Designing a helical minibinder against a Streptomyces MbtH-like protein

How does a small helical protein hold on to a surface where oily and charged groups lie side by side? This site on an MbtH-like domain-containing protein from Streptomyces mixes aromatic rings and aliphatic side chains with acids, an arginine and several hydroxyl groups. Covering nonpolar surface is generally favorable, but a polar group that loses its water needs a new partner. All structures and binding outcomes here come from computation, not experiment.

The target sequence is: MKCSARLTNSFAGEWELYVVTDGTSLDWPEHSFERTAPVPTLQERADALALLGYSVADEVAWEWQEIPSGVMDRVELLASVNVQPMGGAA

The starting binder, 90 residues long, is: HKFLFEEESFFSKESEEIVDKFIKKLVKNIGDPNVVDELLSQFVSNYKNDINILIVLMRRLFELLQTIGNEIVSKILQKNIKQVFLLIHQ

Folding the sequences together gives this model.
């Protein structure tokens, strides 16, 4: 089963990663990097995903977009990538 | 005026009415994060192919976010804004 992982700096400028699963957003697994900079490296993202129980497909690059900063006067970024559950037959 | 301009104006106003009715329902339930999350998930799913609705929804969610003091609800809104943003730009 494929899920989408999201990396964003929209929560007080801190980098967070979460996985969009079948549930609603309260059910989505998440990990905070607890920093505003630098952007998490590919290894840090992979390690965070592994803590959440997911892995990135071998050939996949993260897709980056700038998202509107609504009422906040800052640049917000959103990256996404397809992931799959770790541990085998899922 | 052209039929195209009238049609765009009509869809925009009708889209605003649909979304504003939904936002009122969301605000009525703002004290229950699980209900807010479920309502947003269902609405986004129902309108995932209607770009006019999604654009208005994103604007209204940004506006609502400015008034929200509850961190859980704020995070629900922000995650759903990102879902909507990706649907608009797919």
């Amino acid at each position: 089963m494929k899920c989408s992982a999201r990396l964003t700096n929209s929560f007080a400028g801190e980098w967070e990663l979460y996985v969009v699963t079948d549930g609603t957003s309260l059910d989505w697994p998440e990990h905070s990097f607890e920093r505003t900079a630098p952007v998490p490296t590919l290894q840090e993202r992979a390690d965070a995903l592994a803590l959440l129980g997911y892995s990135v497909a071998d050939e996949v690059a993260w897709e980056w977009q700038e998202i509107p900063s609504g009422v906040m006067d800052r640049v917000e970024l959103l990256a996404s990538v397809n992931v799959q559950p770790m541990g085998g037959a899922a | 005026h052209k039929f195209l301009f009238e049609e765009e104006s009509f869809f925009s106003k009708e889209s605003e009415e649909i979304v504003d009715k939904f936002i009122k329902k969301l605000v009525k339930n703002i004290g229950d994060p699980n209900v807010v999350d479920e309502l947003l998930s269902q609405f986004v799913s129902n309108y995932k192919n209607d770009i006019n609705i999604l654009i208005v929804l994103m604007r209204r969610l940004f506006e609502l976010l400015q008034t929200i003091g509850n961190e859980i609800v704020s995070k629900i809104l922000q995650k759903n804004i990102k879902q909507v943003f990706l649907l608009i730009h797919q």

The binder's fourth helix lies across strands and loops of the target, while its second and third helices add contacts. Each design is made from the parent sequence, meaning the best one so far, and compared with it.

What happens with D37N+Q66Y? Binder D37, in helix 2, hydrogen-bonds to target T24 and S25 and to the backbone of S25 and L26, while binder Q66, in helix 3, has no steady contact. The design ranks worse and cannot be placed confidently on the target. An amide may accept those hydrogen bonds less well than a carboxylate, though the tyrosine could also be responsible.

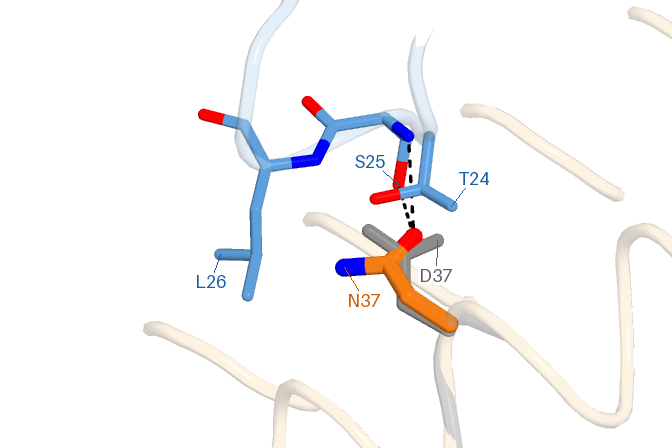
Binder D37N is shown beside target T24, S25 and L26, with the old side chain gray, the new one orange and target residues blue. Each close-up shows one of several predicted models, with close polar atoms joined by dashes; the text follows the consensus of the predictions, so the two can differ.

Does V35K matter, given that this helix 2 valine has no lasting contact with the target? Predicted affinity increases, and V35K enters the parent sequence. The lysine finds no steady partner either, so the contacts do not explain the gain.

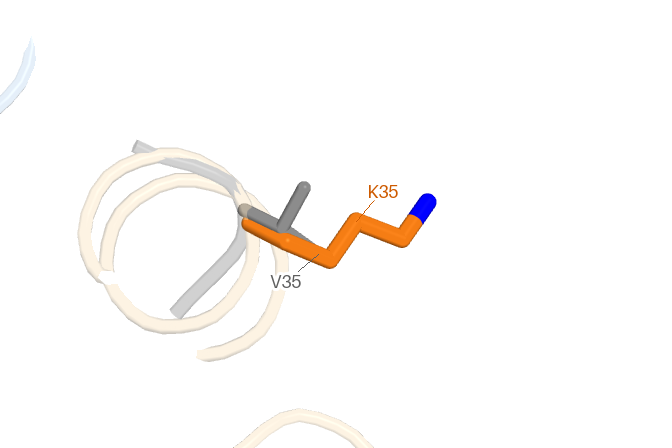
Binder V35K is shown, with no target residue near enough to draw.

What does F62N do in helix 3, where the phenylalanine rests against target P68? The modelled interface deteriorates sharply, leaving no reliable pose. Aromatic rings stack well on proline, and a small polar asparagine probably cannot replace that surface.

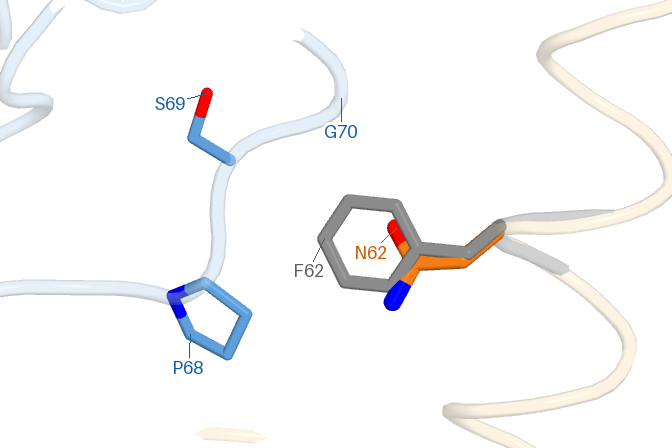
Binder F62N is overlaid on the earlier pose near target P68, S69 and G70.

How does P33A+K75L fare? Binder P33, in helix 2, only grazes target L26. Binder K75, in helix 4, lies against target F11 and forms salt bridges with E16 and E30. The design is predicted to bind far worse, and its placement is uncertain. Leucine cannot pair with the acids, which is the likelier cause, although removing the proline may contribute.

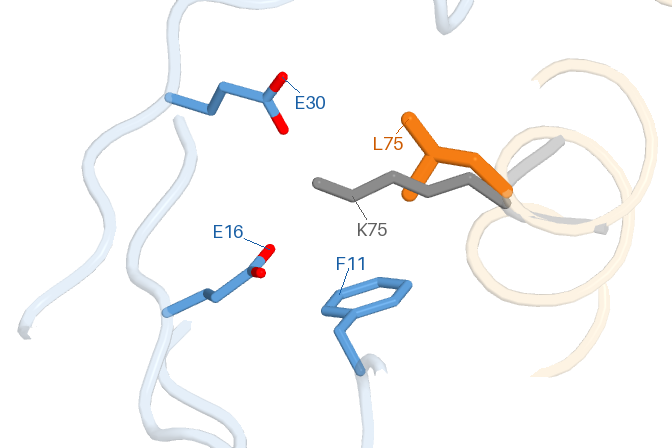
Binder K75L is shown with target F11, E16 and E30.

What about Q83Y+L86I, farther along helix 4? Binder Q83 hydrogen-bonds to target R6 and leans on W28, while binder L86 sits against target R6 and L78. Predicted affinity decreases greatly, and no trustworthy complex emerges. Tyrosine may be too bulky, or isoleucine's branch near the backbone may fit poorly, but the two effects cannot be separated.

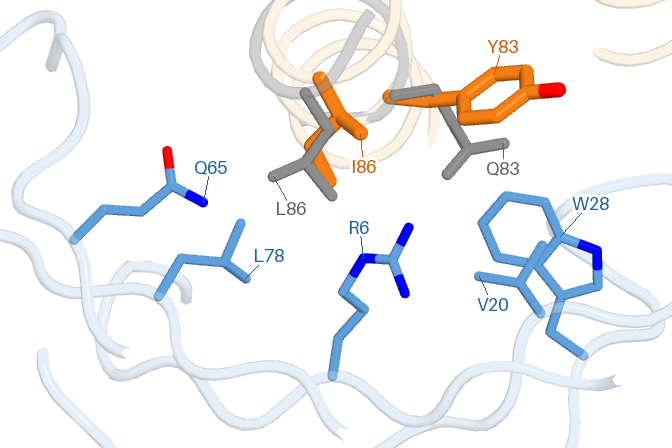
Binder Q83Y+L86I is shown among target R6, V20, W28, Q65 and L78.

How does K2W+Q83E compare? Binder K2, in helix 1, has no regular target partner, and Q83 is the glutamine touching target R6 and W28. The modelled interface improves, and both substitutions are carried forward. Binder E83 stays against target W28 and now forms a salt bridge with R6. Adding a complementary charge with almost no change of shape is the plausible benefit. Binder W2 makes no steady contact, though an indirect contribution remains possible.

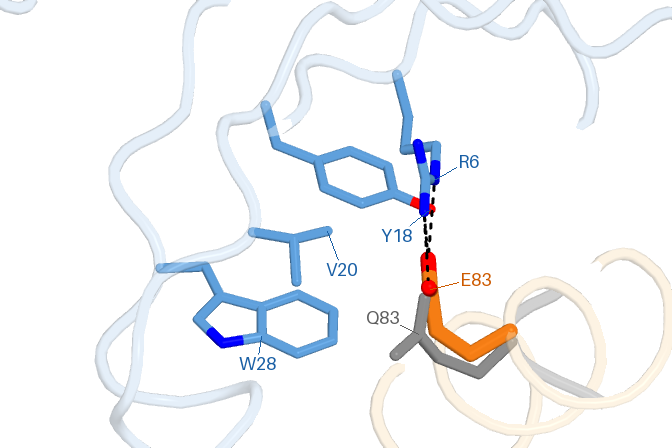
Binder Q83E is shown with target R6, Y18, V20 and W28.

What follows from N34F+L86E? Binder N34, in helix 2, just brushes target L26, and binder L86 covers target R6 and L78. This design ranks far worse and has no dependable pose. Even with an arginine nearby, position 86 may need a nonpolar side chain to cover the target leucine. The new phenylalanine could also be at fault.

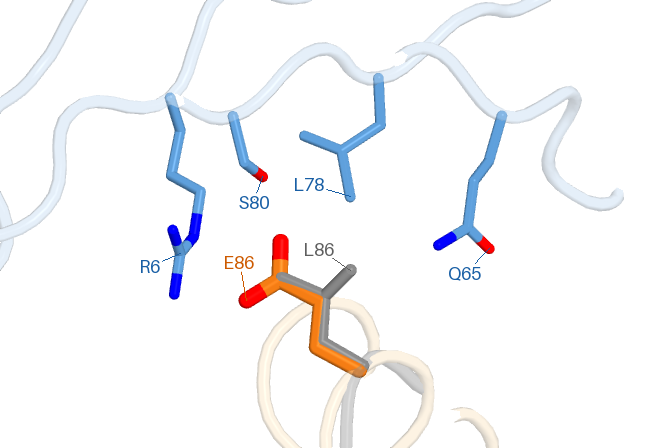
Binder L86E is overlaid on the earlier pose beside target R6, Q65, L78 and S80.

What if both residues facing target R6 are nonpolar, as in E83V+L86M? Binder E83 pairs with that arginine and touches target W28, while binder L86 contacts target R6 and L78. The result is predicted to bind much worse. Valine hardly reaches W28, and methionine keeps only the contact with L78. Neither engages R6, which probably accounts for much of the loss.

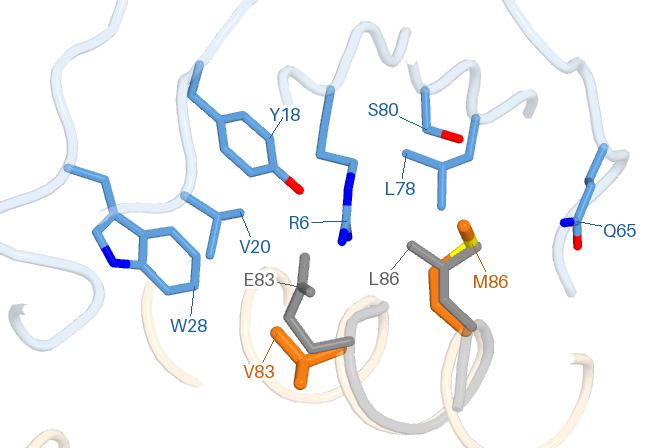
Binder E83V+L86M is shown with target residues including R6, W28 and L78.

What is the effect of Q78S, which shortens a helix 4 side chain lying against target F11? Predicted affinity is essentially unchanged, and the parent sequence keeps its glutamine. Serine still contacts F11, suggesting that the longer amide side chain is not essential here.

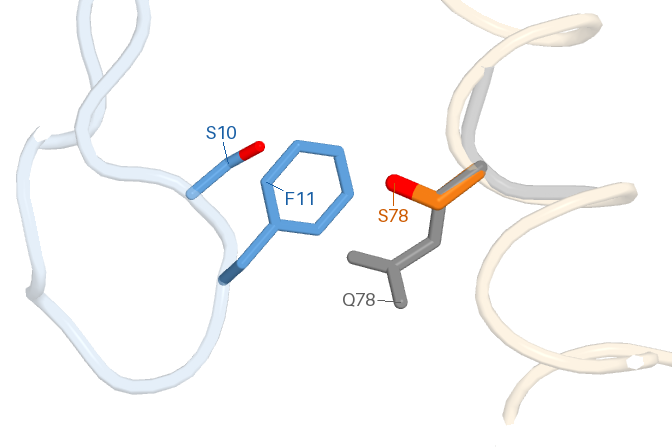
Binder Q78S is shown next to target S10 and F11.

And N34F+Q78V, which replaces the asparagine skimming target L26 and the glutamine against target F11? The modelled interface deteriorates severely, with no convincing placement of the binder. Valine is a poor helix former, and phenylalanine may crowd the area around L26. Both designs containing N34F have fared badly, which casts suspicion on it, but neither tests it alone.

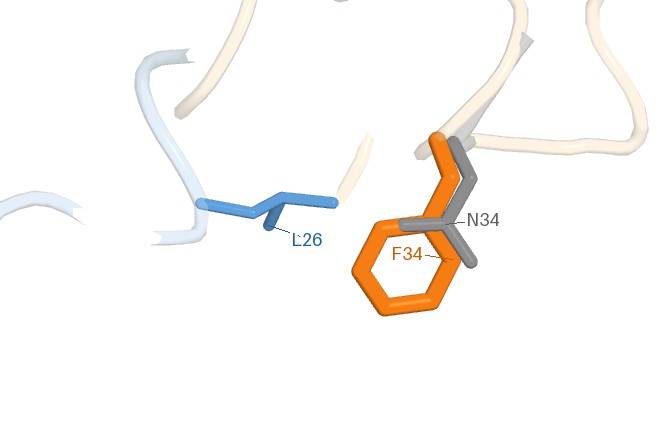
Binder N34F is overlaid on the earlier pose near target L26.

What do the helix 4 substitutions I72F+K79S bring? Binder I72 scarcely meets target L26, whereas binder K79 lies among target F11, Y18, S25 and W28 and forms a salt bridge with E30. Predicted affinity decreases steeply, and the pose becomes unreliable. Lysine offers a hydrocarbon stem to the rings and a charged tip to the acid. Serine offers neither, which is the likely problem, though added bulk at position 72 may also count.

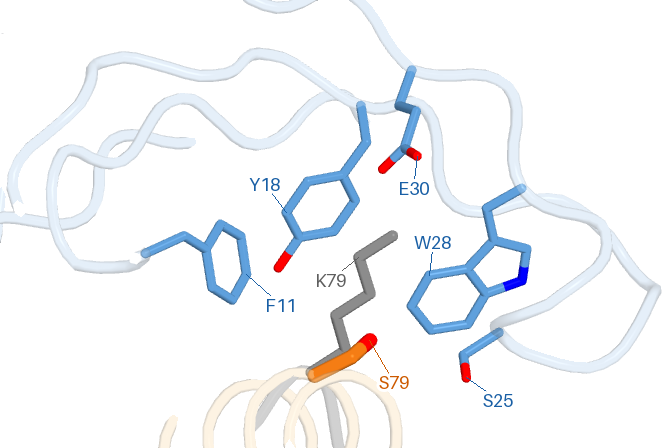
Binder K79S is overlaid on the earlier pose among target F11, Y18, S25, W28 and E30.

Where does W2Y+I76Q land? Binder W2 has no steady contact, and binder I76, in helix 4, sits against target L26. It ranks far worse. The glutamine only grazes target S25 and L26, and the tyrosine finds no partner. Elsewhere, binder D37 loses its packing with target L26 and binder K79 with target S25, although binder K82 gains contact with target F11. A polar group at position 76 may loosen this whole patch.

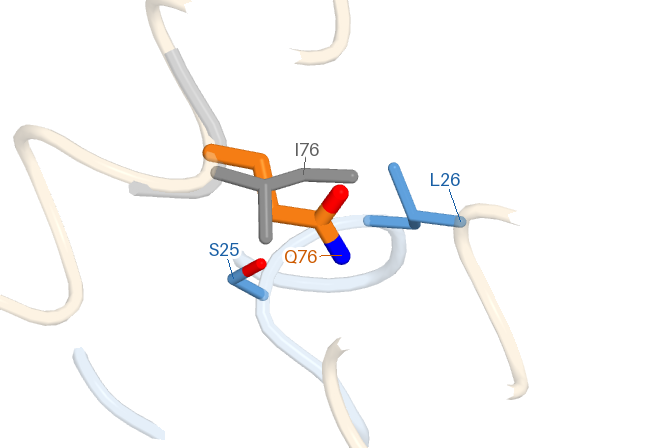
Binder I76Q is shown beside target S25 and L26.

How does the binder respond to N34G+Q78L, at its faint contact with target L26 and its firmer one with target F11? It is predicted to bind worse. Glycine still brushes L26 and leucine still lies against F11, so the contacts offer no explanation. Glycine's flexibility might destabilize helix 2.

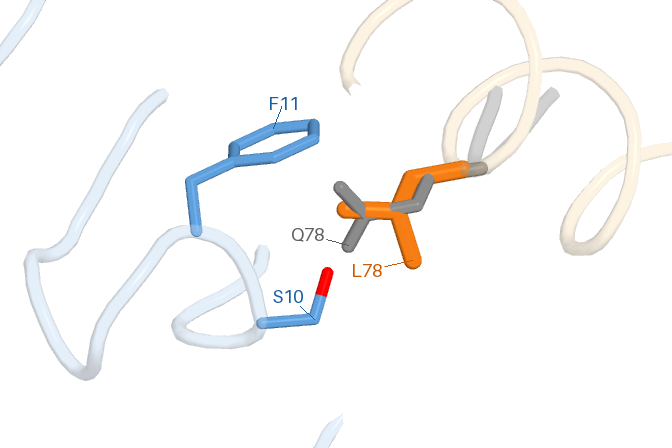
Binder Q78L is shown with target S10 and F11.

What comes of K82Q? This helix 4 lysine stretches over target T8, I67 and L78 and hydrogen-bonds to S10. The modelled interface deteriorates. Glutamine keeps the contacts with target S10, I67 and L78 and adds a hydrogen bond to Y18, while binder Q78 gains one to the backbone of target S10. Losing the contact with target T8, or the positive charge, may outweigh the extra hydrogen bonds.

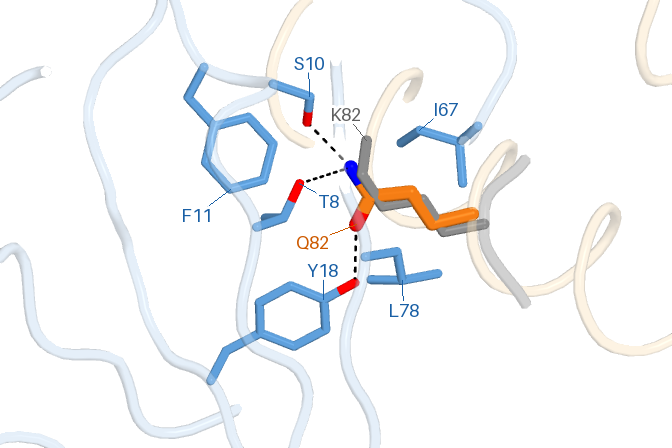
Binder K82Q is shown among target T8, S10, F11, Y18, I67 and L78.

What if the lysine moves one helical turn along, through K82S+F85K? Binder K82 touches target T8, S10, I67 and L78, and binder F85 covers target Q65, I67 and P68. Predicted affinity decreases. Serine is barely within reach of target Y18, I67 and L78, and the new lysine trades the ring's packing for a hydrogen bond to the backbone of target E66. Binder Q78 again bonds to the backbone of target S10, but these polar gains apparently do not repay the lost packing.

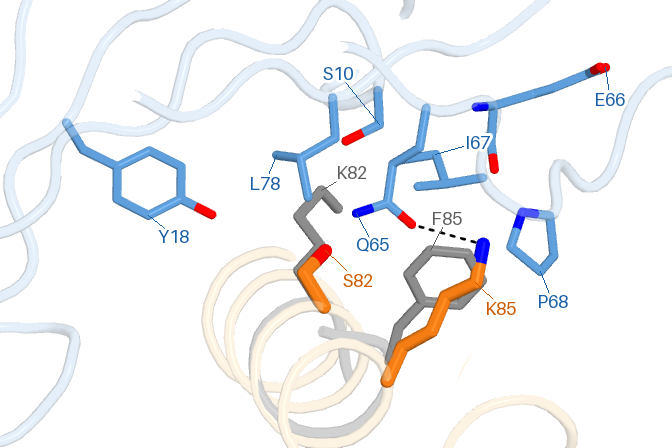
Binder K82S+F85K is shown with target residues including Y18, E66, I67, P68 and L78.

What does I76A do, keeping the partner of target L26 nonpolar but making it smaller? The design ranks worse. Alanine loses L26 and only skims target S25, while binder N34 settles against L26. Together with the glutamine variant, this suggests that position 76 needs both size and nonpolar character.

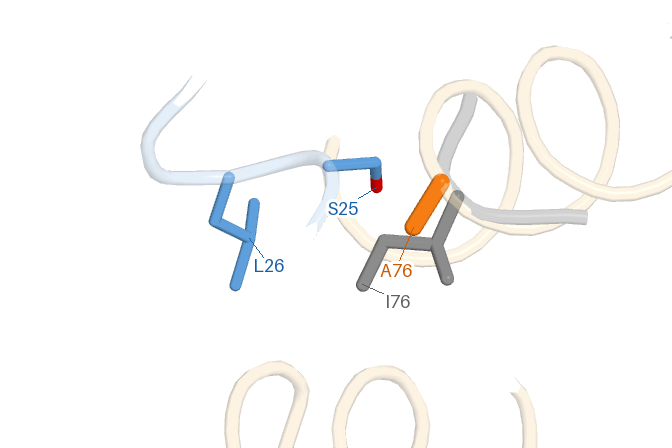
Binder I76A is shown near target S25 and L26.

How does N34P+E83M turn out? Binder N34 lightly touches target L26, and binder E83 pairs with target R6 while resting on W28. This combination is predicted to bind worse. Proline makes fuller contact with L26 and methionine retains W28, but the salt bridge is gone. That is the likeliest cost, although proline could also alter helix 2.

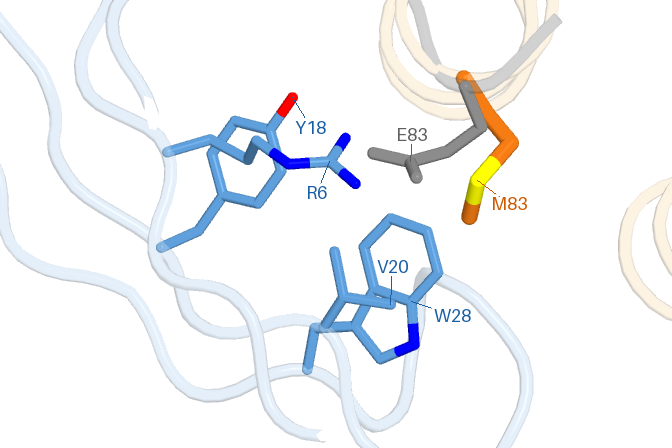
Binder E83M is shown with target R6, Y18, V20 and W28.

What results from L65K+K82H? Binder L65, in helix 3, has no steady contact, while binder K82 spans target T8, I67 and L78 and bonds to S10. Predicted affinity increases, and both substitutions join the parent sequence. Histidine gives up target I67, keeps T8 and L78, and hydrogen-bonds to both S10 and Y18. Binder K65 just reaches target S10, binder F62 gains contact with target G70, and binder Q78 with target S10. Unlike glutamine, the ring adds the Y18 bond while holding on to T8, which may explain the gain, though L65K could share the credit.

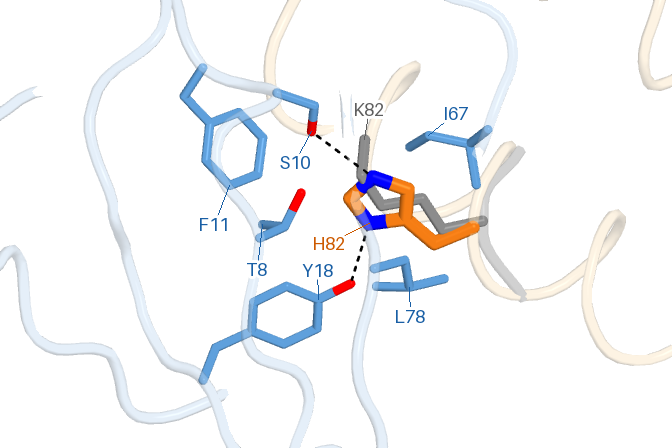
Binder K82H is shown among target T8, S10, F11, Y18, I67 and L78.

What happens with D37H+L86D? Binder D37 hydrogen-bonds along target T24, S25 and L26, and binder L86 lies against target R6 and L78. The modelled interface deteriorates greatly, and no pose can be trusted. Histidine may not fit the aspartate's hydrogen-bond network, and a short acid at position 86 would cover a leucine poorly. Either change could be responsible.

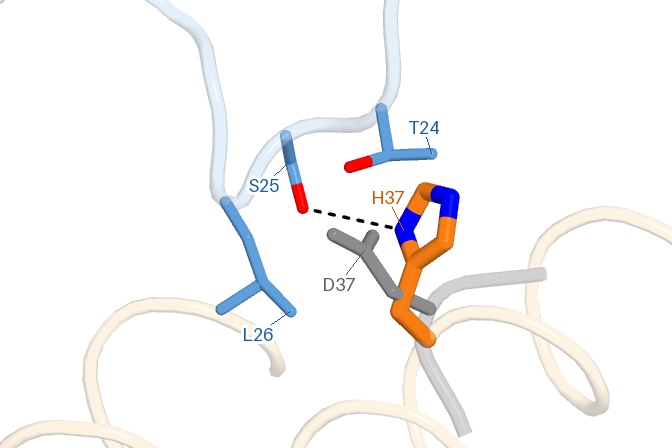
Binder D37H is shown beside target T24, S25 and L26.

The best design overall carries K2W+V35K+L65K+K82H+Q83E. It ranks far better than the start and has a confidently predicted interface.

Its sequence is: HWFLFEEESFFSKESEEIVDKFIKKLVKNIGDPNKVDELLSQFVSNYKNDINILIVLMRRLFELKQTIGNEIVSKILQKNIHEVFLLIHQ

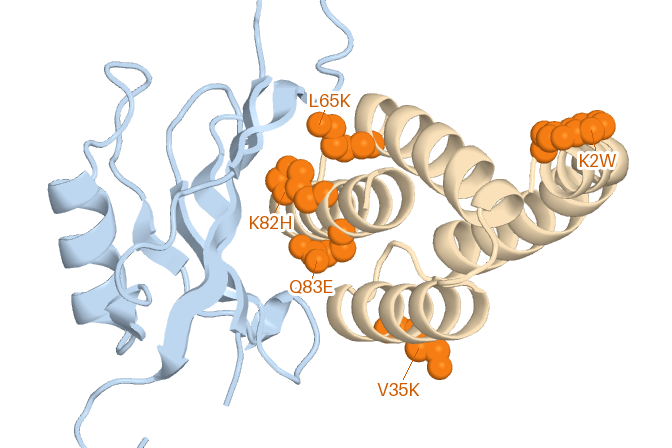
The whole final complex is shown with the target pale blue, the binder pale orange and the side chains that differ from the start as orange spheres.

So what does this target want from a binder? The predictions favor a helix 4 that matches the target's charges, with lysine at 75 for target E16 and E30, lysine at 79 for target E30 and the aromatic rings around it, and glutamate at 83 for target R6. At binder position 82 they favor histidine, seen only alongside K65, which combines packing with hydrogen bonds to target S10 and Y18. In helix 2 they favor aspartate at 37, bonding along target T24 to L26.

Around these polar contacts, the predictions favor substantial nonpolar side chains: binder F62 and F85 near target P68, binder I76 on target L26, and binder L86 on target R6 and L78. Binder position 78 accepts serine as well as glutamine, and lysine at 35 is favored for reasons the contacts do not reveal. The changes to avoid, though many are seen only in pairs, are shrinking the nonpolar residues or making them polar, removing a salt bridge, replacing binder D37, and placing a bulky ring at 34 or an acid at 86. In these models, an added hydrogen bond is no guarantee of improvement when it comes at the cost of packing.